User: How can a binder cover greasy side chains and satisfy an exposed strand's backbone when charged residues lie close by? That is the problem this site on aphid aralkylamine N-acetyltransferase poses for an 88-residue minibinder.

Target: MTFMAVSQTGDIMGVILNNIMHRDDEEEDEEDDETCNDNLKFKDIVVLLDKIKREANVFAQYKNVNRILEIKIVTVNEAYRGQGVCKALIDKTKEYALEMGCQMIYVECTSHYSAKAVERLGFQCIYSLAYNDYVNEHGEMVFKTQSPHRGAKVFVLPL

Starting binder: GSKSYLSSYSSKTQKDWLKLVDLLEELEELFEKAKKKGDFSKKTNKKIEKVIKKIEEAMKKIDKSNGGKGKVSIIFFGYVELYFVLNQ

Here is the predicted structure of the unmutated complex.
Amino acid sequence: MTFMAVSQTGDIMGVILNNIMHRDDEEEDEEDDETCNDNLKFKDIVVLLDKIKREANVFAQYKNVNRILEIKIVTVNEAYRGQGVCKALIDKTKEYALEMGCQMIYVECTSHYSAKAVERLGFQCIYSLAYNDYVNEHGEMVFKTQSPHRGAKVFVLPL
Amino acid sequence: GSKSYLSSYSSKTQKDWLKLVDLLEELEELFEKAKKKGDFSKKTNKKIEKVIKKIEEAMKKIDKSNGGKGKVSIIFFGYVELYFVLNQ
Repeated sequence: MTFMAVSQTGDIMGVILNNIMHRDDEEEDEEDDETCNDNLKFKDIVVLLDKIKREANVFAQYKNVNRILEIKIVTVNEAYRGQGVCKALIDKTKEYALEMGCQMIYVECTSHYSAKAVERLGFQCIYSLAYNDYVNEHGEMVFKTQSPHRGAKVFVLPL
Repeated sequence: GSKSYLSSYSSKTQKDWLKLVDLLEELEELFEKAKKKGDFSKKTNKKIEKVIKKIEEAMKKIDKSNGGKGKVSIIFFGYVELYFVLNQ
């Protein structure tokens, strides 16, 4: 489901994309493939996000929750920064989540800025993985991020 | 996914943003497909890079349509945010 925030002059200020997760959804574990890979950064990204979703294990942490709205993407036009566009998009998403019978909102944040944005909106961190602690079999950091991006976090907002 | 508007429209600006949204959805699908198949071959990576290039071009179009008022700032979650974090 996609929502857009539009200004009084008709300018699009931002967009939010979301999806619904169900407790009985099955995740296939096909991440281990011996195929030769020339650009491992995309594989590494997919592997990390699969890891944090499995380890956060939100349905095991919240046994009475069967339907969760996952925020997939938020984008904001910087010309409208400081006007509460992200909050407005998330507030509309909360309305939609309630209409769909979702009991919680879930979001995976891989930057300092996305984590800070959802914390300010009352989301609770339930999982954290520092990039410094995310190493390959040789003890080398898989991701060499710039400051202030220190780790990936999973946030939830009970509805 | 379904698309919805919060208020009144601008048809040109909406078209540019709808194109960006379609490309972002395509990118998410490409990452999910690659994950499911375990396929991170050169061919798959070129497909991903091609869509990312189109996303960057769409973001530039939106910036020009704003009369240079500002860039599209991406607060992404999931695969797309991490990609841009790593390529800053």

Model: Every structure and effect described here is computed, not measured. Each round edits the binder and compares it with the baseline, the best design so far.

User: Rate E25K + E81Q for predicted binding: helps, hurts, or neutral?

Model: Helps, and both edits enter the baseline. K25 still rests against target L17 and adds a hydrogen bond to target T2. Q81 keeps most of glutamate's hydrogen bonds to target T110, S111 and S114. A neutral amide may be easier to bury there, though either edit could explain the gain.

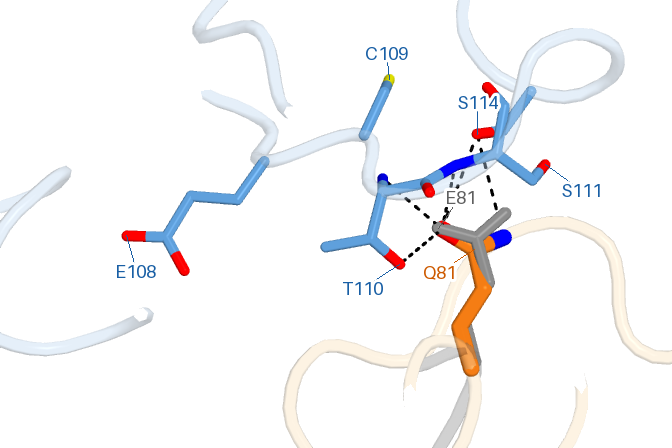
E81->Q by target T110, S111 and S114, with the old side chain gray, the new orange and target residues blue. Throughout, dashed lines are the polar contacts of just the one model drawn; the text counts only contacts that most of the models share.

User: Would Y5->W + Y9->L + G38->E be expected to raise or lower binding?

Model: Lower it, most likely. W5 covers target M4 better, but L9 gives up tyrosine's contact with target G10. E38 also brings a negative charge near target D32 and D33, which probably repel it.

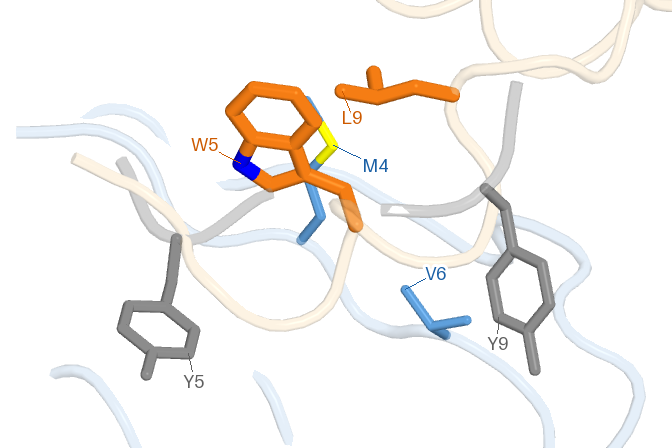
Y5->W + Y9->L near target M4 and V6, with the old binder laid onto the new pose.

User: Is predicted binding diminished with F31->E + I48->N?

Model: Yes, diminished. F31 lies against F42 and V46 on a target helix, which E31 only grazes. N48 still meets target F42, but binder E49 and I52 lose it. Polar groups seem a poor cover for this greasy surface.

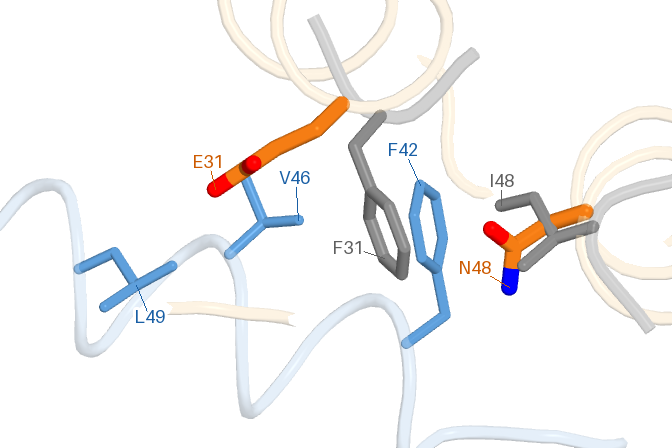
F31->E + I48->N by target F42, V46 and L49.

User: Is W17->V + F40->R predicted to bind more strongly?

Model: No, it is predicted to bind far more weakly. W17 spans target I12, G14, V15, V76 and N77, while F40 covers target F42, K43 and V46. The variant cannot be placed reliably, so its contacts are unknown, but losing two broad aromatic surfaces is a plausible cause.

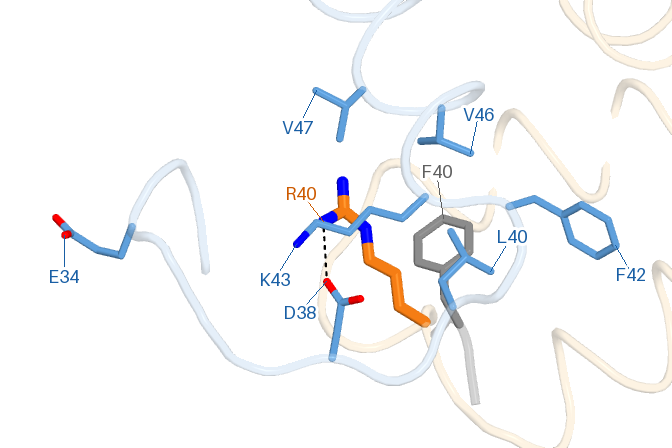
F40->R by target F42, K43 and V46.

User: Does F76->V + G78->P + V85->I improve the modelled affinity?

Model: Yes, modelled affinity improves greatly, and all three join the baseline. V76 keeps the backbone pairing with target V74 using a smaller side chain. P78 settles against target L49, E108 and T110, where glycine offers little, and may stiffen the start of its helix. I85 trades target S111 and H149 for the rings of Y131 and F143. Their separate shares are unknown.

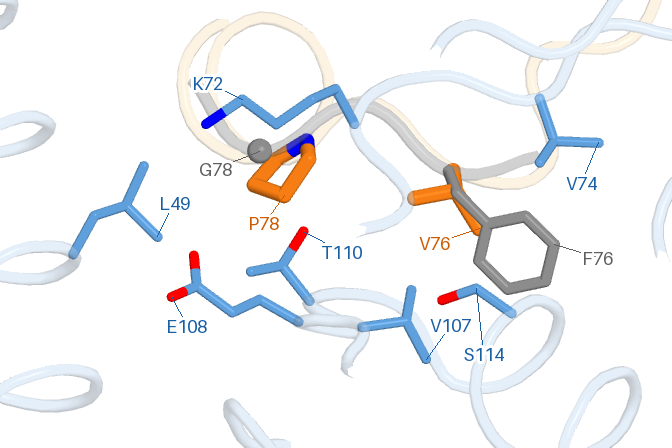
F76->V + G78->P among target L49, V74, V107, E108 and T110.

User: Is E32->Y + F40->Y + V72->Q predicted to be a stronger binder than the baseline, or a weaker one?

Model: A much weaker one, by prediction. Y32 loses glutamate's faint contact with target K72. Y40 keeps the ring's contacts and hydrogen bonds to target E30, and Q72 meets target N77. Meanwhile, binder Q14, W17 and L18 each lose a contact. This mixed picture does not single out a cause.

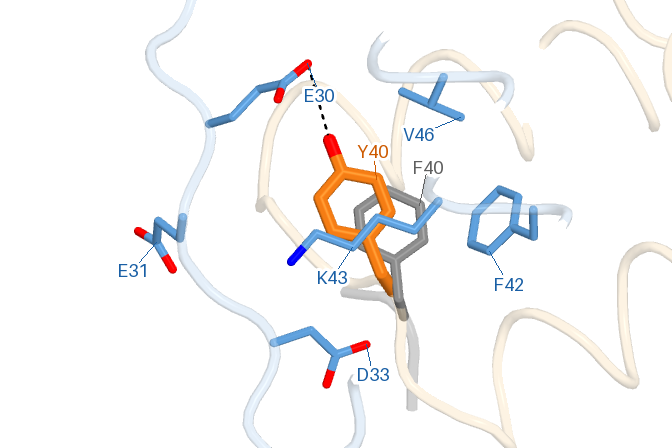
F40->Y by target E30, D33, F42, K43 and V46.

User: Rate K36->M + L82->N: helps, hurts, or neutral?

Model: Hurts predicted binding badly. Position 36 only skims target E28 either way. L82 fills a largely hydrophobic pocket of target I45, L48, L49, T110, Y131 and F143. N82 hydrogen bonds to T110 and Y131 there but abandons L48, L49 and F143, apparently a poor exchange.

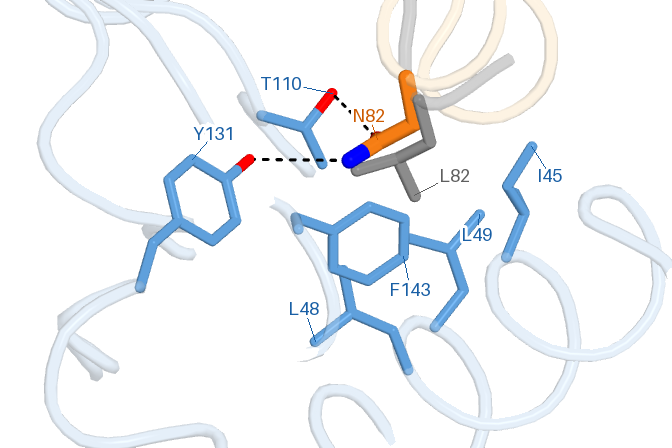
L82->N among target I45, L48, L49, T110, Y131 and F143.

User: Would E28->L + F40->Y be expected to raise or lower binding?

Model: Raise it, most likely, so both are carried forward. L28 replaces a salt bridge to target K72 with packing against K72 and I73, while Y40 keeps phenylalanine's partners. Nonpolar cover may suit this target strand, although neither edit is tested alone.

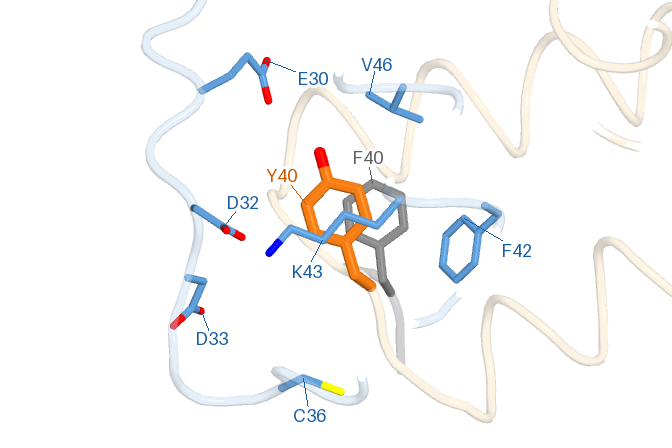
F40->Y by target F42, K43 and V46.

User: Is computed binding diminished with L24->M + P78->G?

Model: Yes, sharply. M24 keeps target I73 and adds T75, but G78 loses target E108 and hardly reaches L49 or T110. Losing proline's packing and rigidity is the likelier explanation.

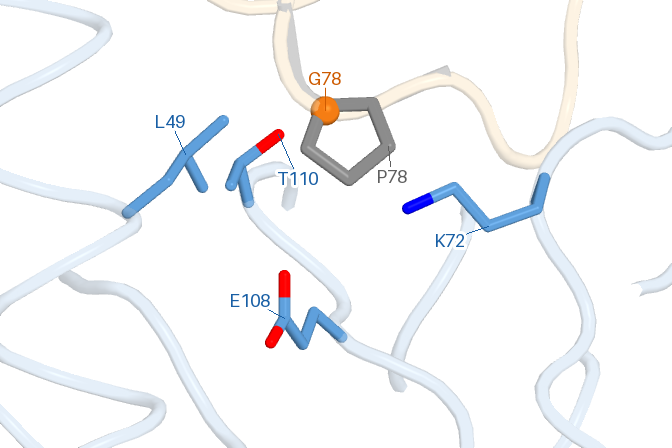
P78->G by target L49, E108 and T110.

User: Is K35->R + L82->H predicted to bind more strongly?

Model: No, the prediction is far weaker binding. R35 retains the salt bridge to target D50 but approaches the like charges of target K53 and K72. The more polar H82 loses target L48, L49, T110 and Y131. Repulsion and a poorly filled pocket may both contribute.

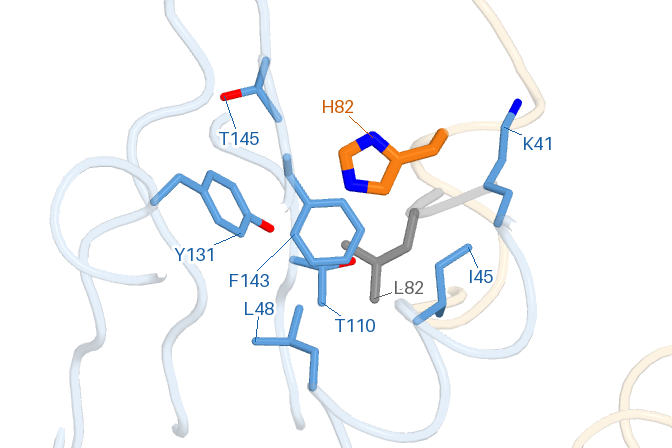
L82->H among target K41, I45, L48, Y131 and F143.

User: Does D39->E + I85->L improve affinity?

Model: No, predicted affinity is steady, and the baseline stays. Either acid at 39 merely brushes target F42. L85 loses target T145 but keeps Y131 and F143, which may be enough.

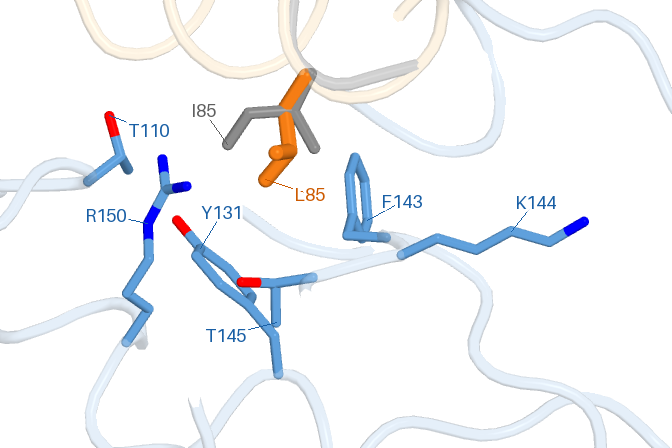
I85->L by target Y131, F143 and T145.

User: Which better describes K35->L + K69->N: a stronger binder or a weaker one?

Model: A weaker one, as modelled. L35 still touches target V46 and D50 but cannot form lysine's salt bridge, a plausible cost. Position 69 remains at the fringe of target E78 and A79. Binder W17 also loses contacts elsewhere.

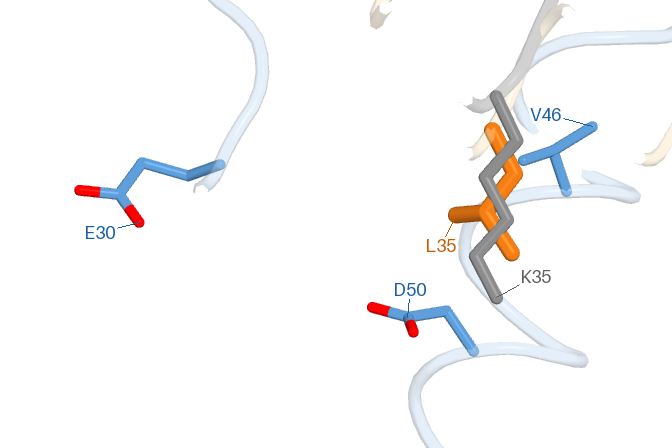
K35->L by target V46 and D50.

User: Rate Y40->F + I48->F: helps, hurts, or neutral?

Model: Neutral in the prediction, so neither is kept. F40 covers the same target F42, K43 and V46, suggesting the hydroxyl is dispensable. F48 meets target F42 as isoleucine does.

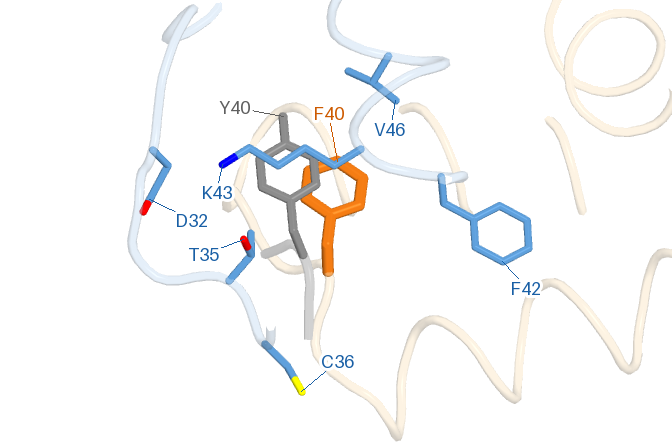
Y40->F by target F42, K43 and V46.

User: Would L20->Y + P78->L be expected to raise or lower binding?

Model: Lower it, most likely. Y20 turns a glancing contact with target T75 into a hydrogen bond. L78 retains proline's partners, but binder Q81 loses its hydrogen bond to target T110. Proline's backbone constraint may matter beyond its packing, though Y20 could also be responsible.

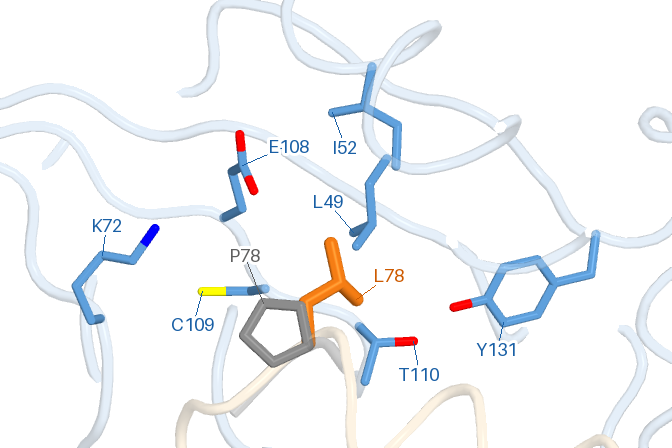
P78->L by target L49, E108 and T110.

User: Is predicted binding diminished with Y40->Q + G70->N?

Model: Yes, diminished. N70 gains a hydrogen bond to target N77, but Q40 keeps only target K43, leaving F42 and V46. Binder K35 also loses its salt bridge. Glutamine probably cannot replace the ring's broad nonpolar face.

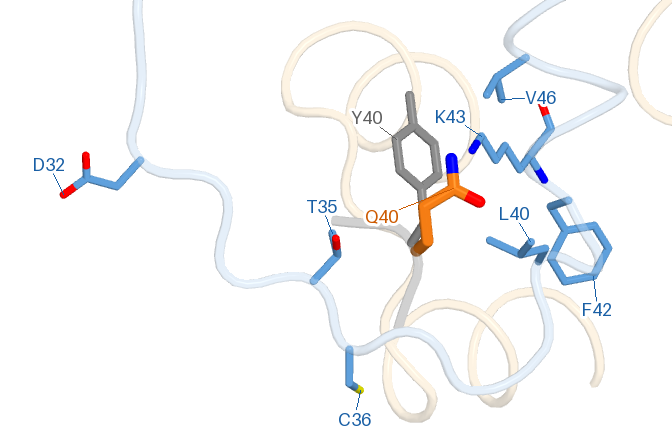
Y40->Q by target F42, K43 and V46.

User: Which design comes out best, and what does this target want?

Model: The best carries E25->K + E28->L + F40->Y + F76->V + G78->P + E81->Q + V85->I and is predicted to bind far better than the start.

Final binder: GSKSYLSSYSSKTQKDWLKLVDLLKELLELFEKAKKKGDYSKKTNKKIEKVIKKIEEAMKKIDKSNGGKGKVSIIVFPYVQLYFILNQ

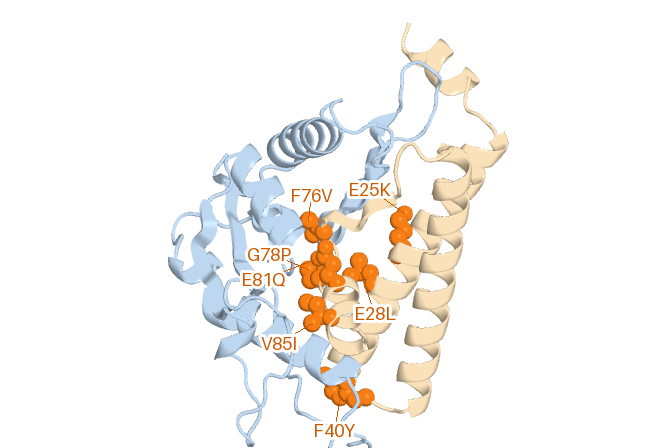
The final complex, with the target pale blue, the binder pale orange and side chains that differ from the start as orange spheres.

The predictions favor hydrophobic cover around a paired strand, though the grouped edits make each position's preference an inference. Binder K71, S73, I75 and V76 make backbone hydrogen bonds along target V74 to E78, with the large W17 ring and nonpolar L28 alongside. Around target F42, they favor the binder's F31 and an aromatic ring at 40. In the binder's last helix, they favor proline at 78, leucine in the pocket at 82, and isoleucine or leucine at 85.

Polar binder residues fit where they have partners: K25 with target T2, K35 with target D50, and Q81 with target T110. The predictions argue against polar replacements at 31 or 82, removing the rings at 17, 40 or 78, and placing acids near target D32 and D33 or positive charge near target K53 and K72.